# A nanobody against a bacterial glutathione S-transferase domain-containing protein

The surface this nanobody covers, on a bacterial glutathione S-transferase domain-containing protein, combines helices, strands and loops, with both charged and hydrophobic side chains.

Target sequence: MSTPTTIYHVCRRTEWQYAQTTGVYRGSSQDEADGFIHFSGPAQVEASVAKHRAGQDGLLIIAADPQLLGDALKWEASRGGQLFPHLYAPLPLAAVKWVADLPLDPGGTHVFPAIED

Starting nanobody, numbered sequentially rather than by an antibody scheme: DVQLVESGGGLVQPGGSLRLSCAASGFTFSNYSMGWFRQAPGKEREFIGAIGWPRDETYYAVSEKGRFTISRDNSKNTLYLQMNSLRPEDTAVYYCAASKIFIRNTSGDFYDYWGQGTLVTVSS

A model of the two together, with the target as the first chain:
């Protein structure tokens, strides 16, 4: 099994704007409560958004380089048994490959940018 | 002092071409990602595309359909937008912007620096 070259995090625009002012992104309030930042691999992010973020506006998708996250990034099983990348540290902005809006289409489905494997 | 200055705007007939330039100073140009935006009268600012650092990867808004090409010349600290097959709906003020992060979206919220804009009018 190959390790992906890019992993994805979805957050609210306001959460990212706050990180821009402080220089540190610590995850959503749920991530802080869980003690790690939830990421998805390329094959996981669309289903994860459909399951957990359906109908929400004001979202961003953040692409990060897992090779720049070191030992704080752990691939751990969720309740479904699938491994997901969990980051047990703040996200350094140097590890961010790109950021994009994740808007809703008229039917209420999120429109994804091209997802890199 | 960071400055971005757009130029090359003007009046052009439908079907014509223009190349816009964005001259940058006050920062290490080759270490930034750059974006192009436009704003037509009475409309929200619209993302056109961006060129990323360090590999100069380009990303374009779906609506431009291959008519526009973004490039840059790091030796001249200049970003370019080549616009072909221009239409009246391309009439807008065109802005360049700079960010340390490669921003691929329809929002300009996370760009650090902005130019003043250059007007492009497409009219017969």
């Amino acid at each position: 099994m190959s390790t992906p070259t890019t992993i994805y995090h979805v957050c609210r625009r306001t959460e990212w704007q706050y990180a821009q002012t402080t220089g540190v992104y610590r995850g959503s309030s749920q991530d802080e409560a869980d003690g790690f930042i939830h990421f998805s691999g390329p094959a996981q992010v669309e289903a994860s958004v459909a399951k957990h973020r359906a109908g929400q506006d004001g979202l961003l998708i953040i692409a990060a380089d897992p090779q720049l996250l070191g030992d704080a990034l752990k691939w751990e099983a969720s309740r479904g048994g699938q491994l997901f990348p969990h980051l047990y540290a703040p996200l350094p902005l140097a590890a961010v490959k790109w950021v994009a809006d994740l808007p809703l289409d008229p039917g209420g489905t999120h429109v994804f940018p091209a997802i890199e494997d | 002092d960071v400055q971005l200055v757009e130029s090359g705007g003007g009046l052009v007939q439908p079907g014509g071409s223009l190349r816009l330039s964005c001259a940058a100073s006050g920062f290490t140009f080759s270490n930034y990602s750059m974006g192009w935006f436009r704003q037509a009268p009475g409309k929200e600012r619209e993302f056109i595309g961006a060129i990323g650092w360090p590999r100069d990867e380009t990303y374009y808004a779906v609506s431009e359909k291959g008519r526009f090409t973004i490039s840059r010349d790091n030796s001249k600290n200049t970003l370019y937008l080549q616009m072909n097959s221009l239409r009246p709906e391309d009439t807008a003020v065109y802005y360049c912007a700079a960010s340390k992060i490669f921003i691929r979206n329809t929002s300009g919220d996370f760009y650090d620096y902005w130019g003043q804009g250059t007007l492009v009018t497409v009219s017969s």

The target's helices supply R13, W16, Q17, Q20 and L93, its strands L60 and K97 through D101, and its loops V96 and E116. Each step makes replacements in the parent, the best design so far. All structures and binding effects are computed from modelled interfaces rather than measured.

## The CDR2 and CDR3 loops

Is E57Y+D109S+F110V harmful or helpful to the complex? It is predicted to be harmful. The binder gives up an acid in CDR2, and an acid and an aromatic ring in CDR3. Neither parent nor variant can be placed reliably on the target, so contacts cannot explain the result.

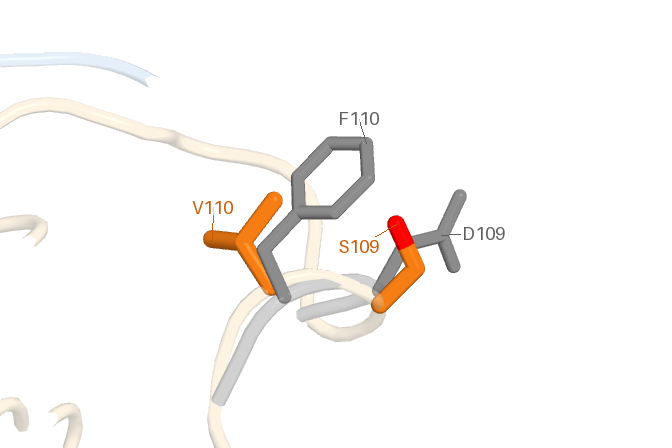
F110V and D109S, with the old binder laid onto the new pose, show old side chains in gray and new in orange, with no target residue (otherwise blue) near enough to draw. Throughout, dashed lines are the polar contacts of just the one model drawn; the text follows the consensus of the predictions, so the two can differ.

What is the net effect of F102P+T106S+S107T on binding? A predicted loss, so the starting design remains the parent. Proline removes a ring and a backbone NH from CDR3, while serine and threonine trade places. Again there is no trustworthy pose to interpret.

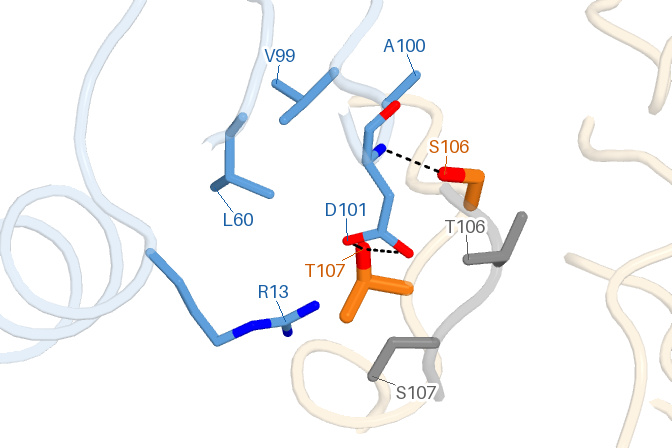
T106S and S107T appear with target R13, L60, V99, A100 and D101, the old binder laid onto the new pose.

Is complex formation favoured or disfavoured by I101V+N105S+F110L? Strongly favoured in the prediction, and this variant becomes the parent. A well-defined pose emerges. Binder V101 rests against target L93 and V96, and binder S105 hydrogen-bonds to target D101. Binder L110 lies against target Q17 and L60, with a backbone hydrogen bond to Q20. All three side chains are smaller and may fit more easily, but none can be credited alone.

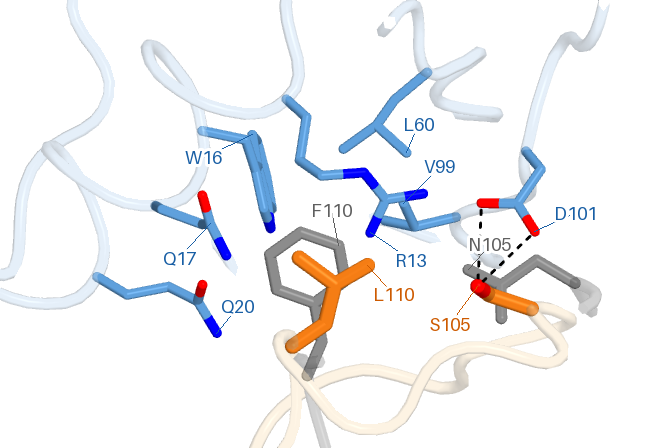
F110L and N105S are shown with target R13, W16, Q17, Q20, L60, V99 and D101.

## CDR3 against helix and strand

Is R104M+S105H+D109K a gain, a loss or neutral for binding? A large predicted loss, with no reliable pose. In the parent, R104 forms a salt bridge with target E116, and D109 forms another with target R13. Methionine cannot keep the first, lysine would bring like charges together at the second, and histidine may crowd serine's site by target D101. Any of these could contribute.

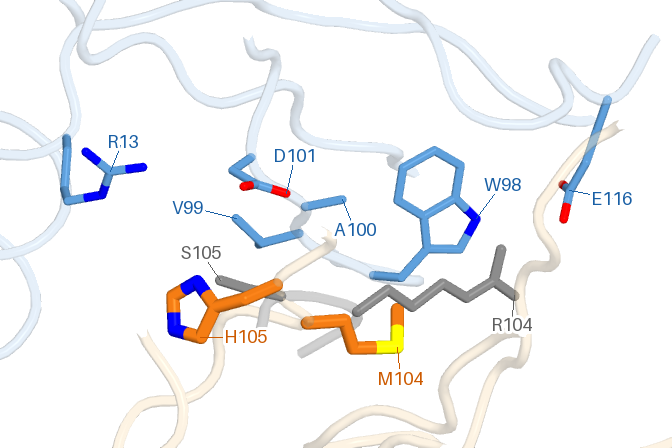
R104M and S105H are shown with target R13, W98, V99, A100, D101 and E116.

What would you expect L110Y to do to binding strength? Weaken it greatly, the prediction says. Tyrosine keeps leucine's contacts, adds packing against target R13 and W16, and hydrogen-bonds to R13. However, binder D109 loses its salt bridge to R13 and its hydrogen bonds to target Q17. The ring seems to win its contacts at the expense of a neighbour's more valuable ones.

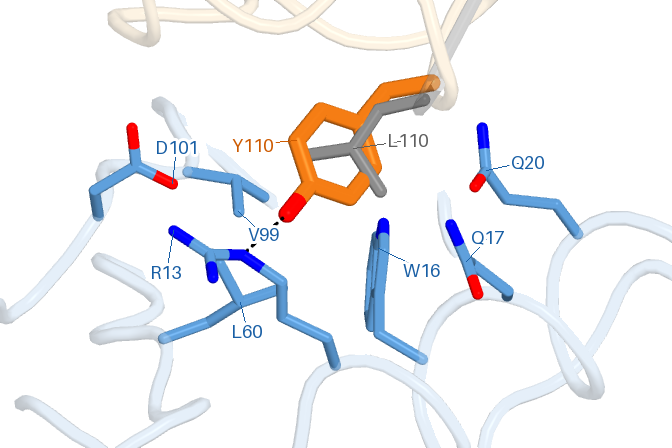
L110Y is shown among target R13, W16, Q17, Q20 and L60.

Does F102Y+I103V+R104F help or harm the complex? The predicted harm is large, and the pose becomes uncertain. The parent's F102 and R104 both lean on target W98 and form backbone hydrogen bonds with target V99. Phenylalanine at 104 cannot pair with target E116, a plausible cost, though the new hydroxyl at 102 and shorter side chain at 103 may also matter.

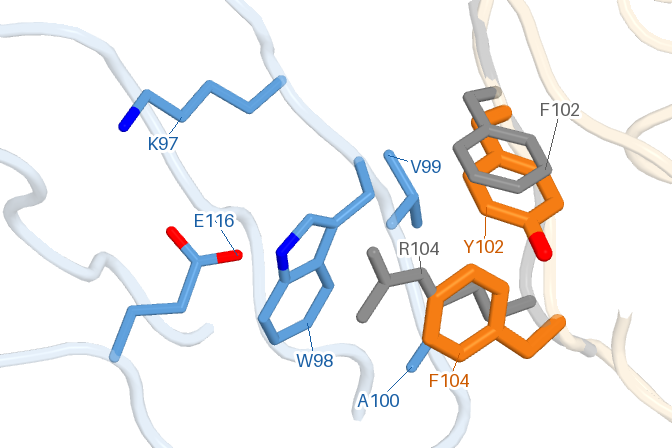
R104F and F102Y are shown with target K97 through A100 and E116.

What net effect does I103K have on binding? A large computed loss. Binder I103 only grazes target V99, yet with lysine no dependable pose remains. So light a contact explains little; perhaps the branched, hydrophobic isoleucine helps shape the loop between its hydrogen-bonded neighbours.

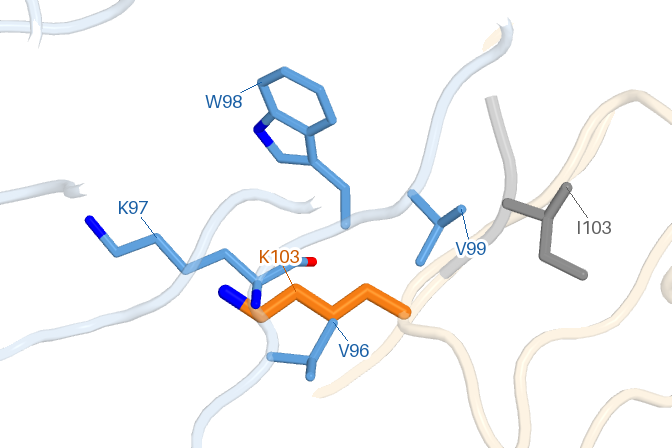
I103K appears with target V96 through V99, the variant laid onto the earlier design's pose.

Does S107I+D109G+D112E favour or disfavour complex formation? It is predicted to disfavour it strongly, and the pose shifts. Isoleucine packs against target R13, which serine only brushed, and either acid at 112 scarcely reaches target Q20. Glycine at 109 gives up the R13 salt bridge and the hydrogen bonds to target Q17. That is the likeliest cost, although this step does not isolate it.

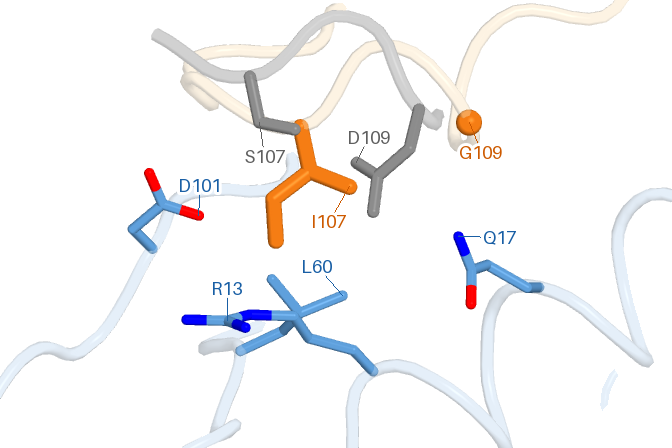
D109G and S107I are shown with target R13, Q17, L60 and D101.

## CDR2 at the rim

Would you label W53G a gain, a loss or neutral for binding? A predicted gain, and it is carried forward. The binder's tryptophan has no consistent target contact, and glycine just brushes target K97. Contacts hardly explain the gain; removing bulk or freeing the CDR2 backbone may let the binder settle better.

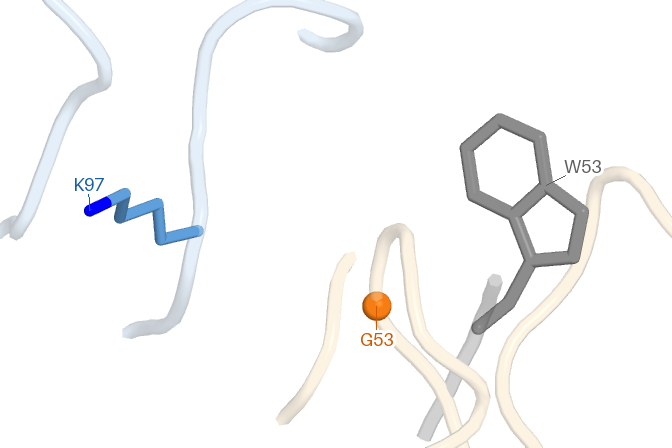
W53G is shown beside target K97.

## CDR3 and the hydrophobic patch

What, if anything, should R104I do to binding strength? It is expected to weaken it greatly. Isoleucine keeps the packing against target W98 and the backbone bond to V99, but loses the A100 contact and E116 salt bridge. The pose shifts: binder V101 leaves target L93 and V96 for Q20, and binder F102 leaves W98. New packing by binder Y59 on target W98 and binder I103 on target L93 does not compensate. Arginine's reach and charge probably help hold the loop in place.

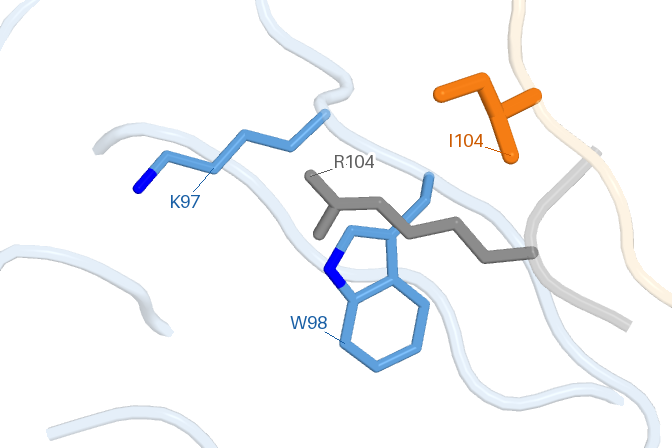
R104I appears with target K97 and W98, the old binder laid onto the new pose.

Is V101T+I103P+L110Y helpful or harmful to the complex? Very harmful in the prediction, leaving no convincing pose. The parent's V101 now nestles against target W16, L93 and V96, a hydrophobic setting that probably suits threonine's hydroxyl poorly. Proline restricts the backbone, and L110Y is already costly alone, so the blame cannot be apportioned.

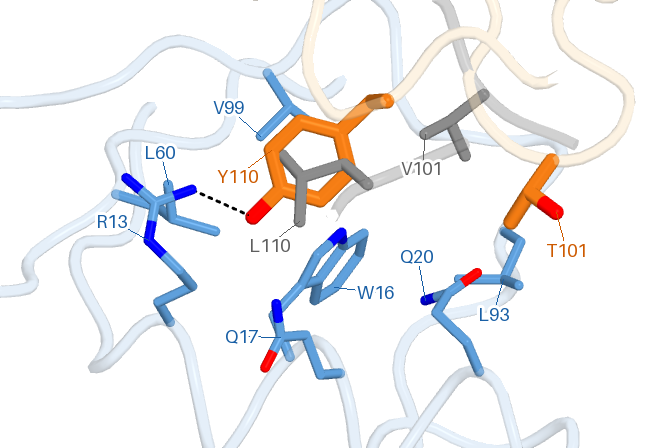
L110Y and V101T are shown with target R13, W16, Q17, Q20, L60, L93 and V99.

What is the net effect on binding of R104K+D109S+L110S? A large predicted loss, without a settled pose. Lysine keeps the charge facing target E116 but lacks arginine's flat guanidinium group. The serines remove the acid that pairs with target R13 and the hydrophobic side chain against target L60. Whether lysine alone would serve remains open.

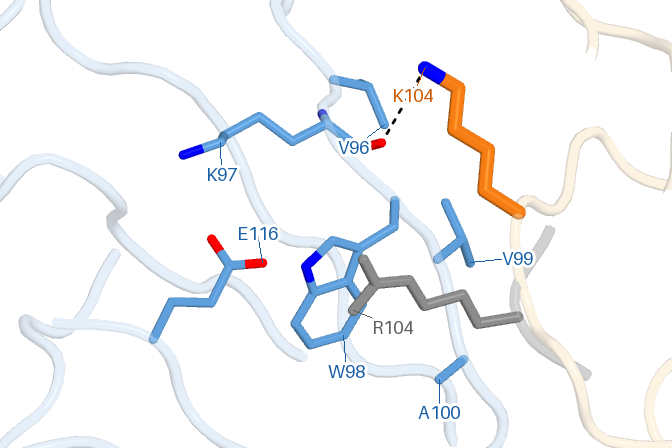
R104K is shown with target V96 through A100 and E116.

Is the complex favoured or disfavoured by S99W+F102Q+D109P? Strongly disfavoured, as modelled, and its arrangement becomes uncertain. Tryptophan adds bulk where binder S99 skims target Q20, glutamine replaces the ring against target W98, and proline removes the charge facing target R13. Each is a plausible liability.

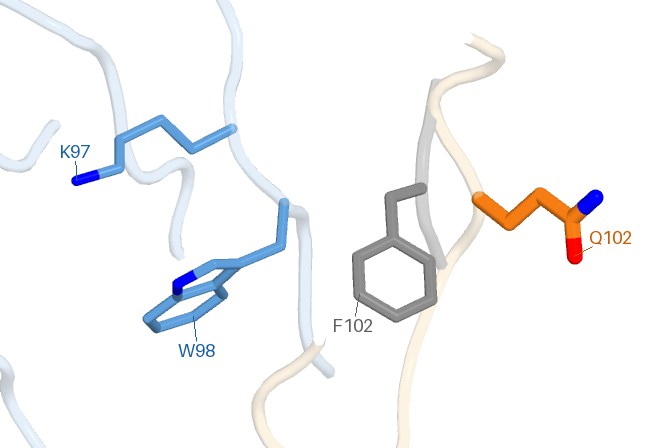
F102Q is shown with target K97 and W98.

Does S105Y count as a gain, a loss or neutral for binding? A large predicted loss. Serine's hydrogen bond to target D101 gives way to one with target W16 and packing against V99. In the shifted pose, binder Y59 meets target W98, binder I103 meets target V96, and binder R104 hydrogen-bonds to the backbone of target K97. Yet binder V101 loses L93 and V96, and F102 loses W98. R104I forfeits the same packing, which suggests it is hard to replace.

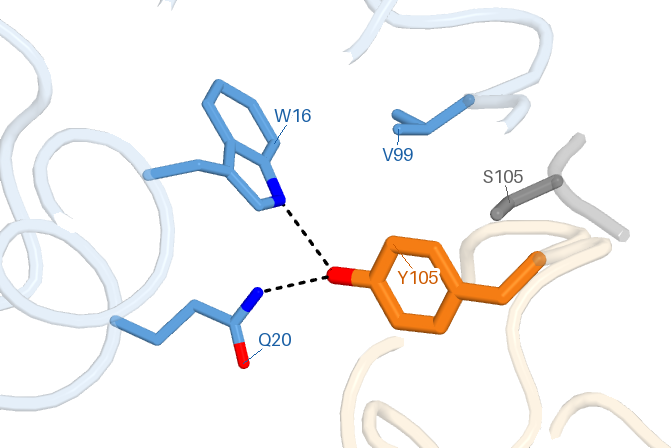
S105Y appears with target W16, Q20 and V99, the old binder laid onto the new pose.

## Around the main contacts

What would you expect P54S to do to binding strength? The prediction is that it strengthens it, and this variant becomes the parent. Neither residue makes lasting contact with the target, so contacts offer no explanation. Releasing proline's constraint beside binder G53 may let CDR2 adopt a more suitable shape.

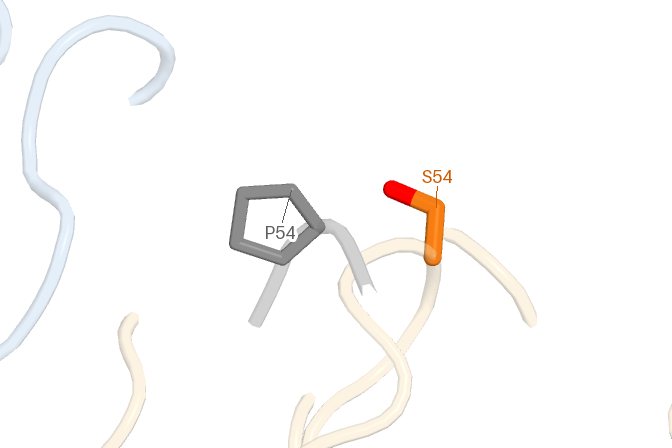
P54S is shown with the old binder laid onto the new pose and no target residue near enough to draw.

Is I103V harmful or helpful to the complex? Predicted to be harmful, so the parent stays. Both side chains touch target V99 only lightly, but binder V101 loses its packing against target W16. Isoleucine's extra carbon may support the loop shape that positions V101.

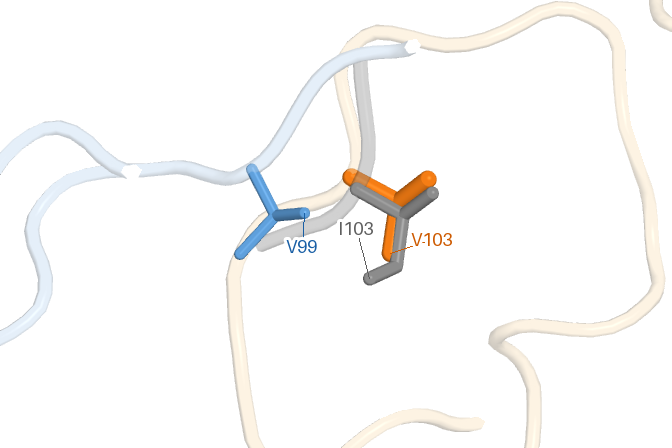
I103V is shown beside target V99.

## The whole interface

The best design carries W53G+P54S+I101V+N105S+F110L. Its interface is modelled with confidence, and it is predicted to bind far better than the start.

Final sequence: DVQLVESGGGLVQPGGSLRLSCAASGFTFSNYSMGWFRQAPGKEREFIGAIGGSRDETYYAVSEKGRFTISRDNSKNTLYLQMNSLRPEDTAVYYCAASKVFIRSTSGDLYDYWGQGTLVTVSS

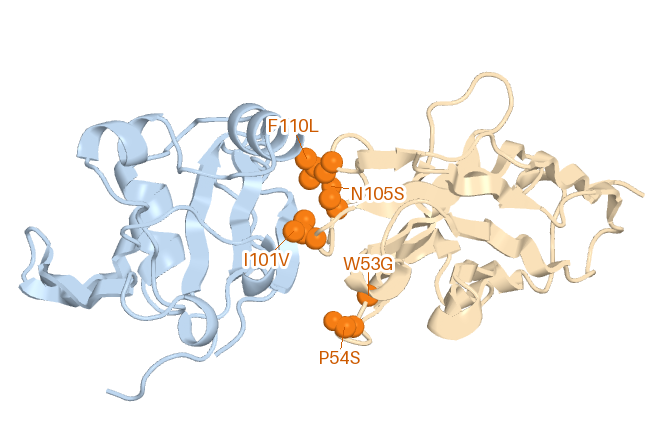
The final complex shows the target in pale blue and the binder in pale orange, with side chains that differ from the start as orange spheres.

The predictions favour an interface carried by CDR3. For packing, they favour a compact hydrophobic V101 against target W16, L93, V96 and V99, an aromatic F102 against target W98, and a medium-sized aliphatic L110 against target Q17 and L60. Binder F102 and R104 also pair their backbones with target V99.

For polar contacts, they favour arginine at 104 opposite target E116, a small hydroxyl side chain at 105 opposite target D101, and aspartate at 109 opposite target R13 and Q17. Binder K100 adds packing against target L93, and binder D112 a hydrogen bond to target Q20. The preferences at 101, 102 and 109 are less certain, since those positions change only alongside others.

Beyond these contacts, the predictions favour isoleucine at 103 and small, flexible residues at 53 and 54. They disfavour tyrosine at 105 or 110, lysine or valine at 103, and variants that sacrifice either salt bridge, even when new contacts form in exchange.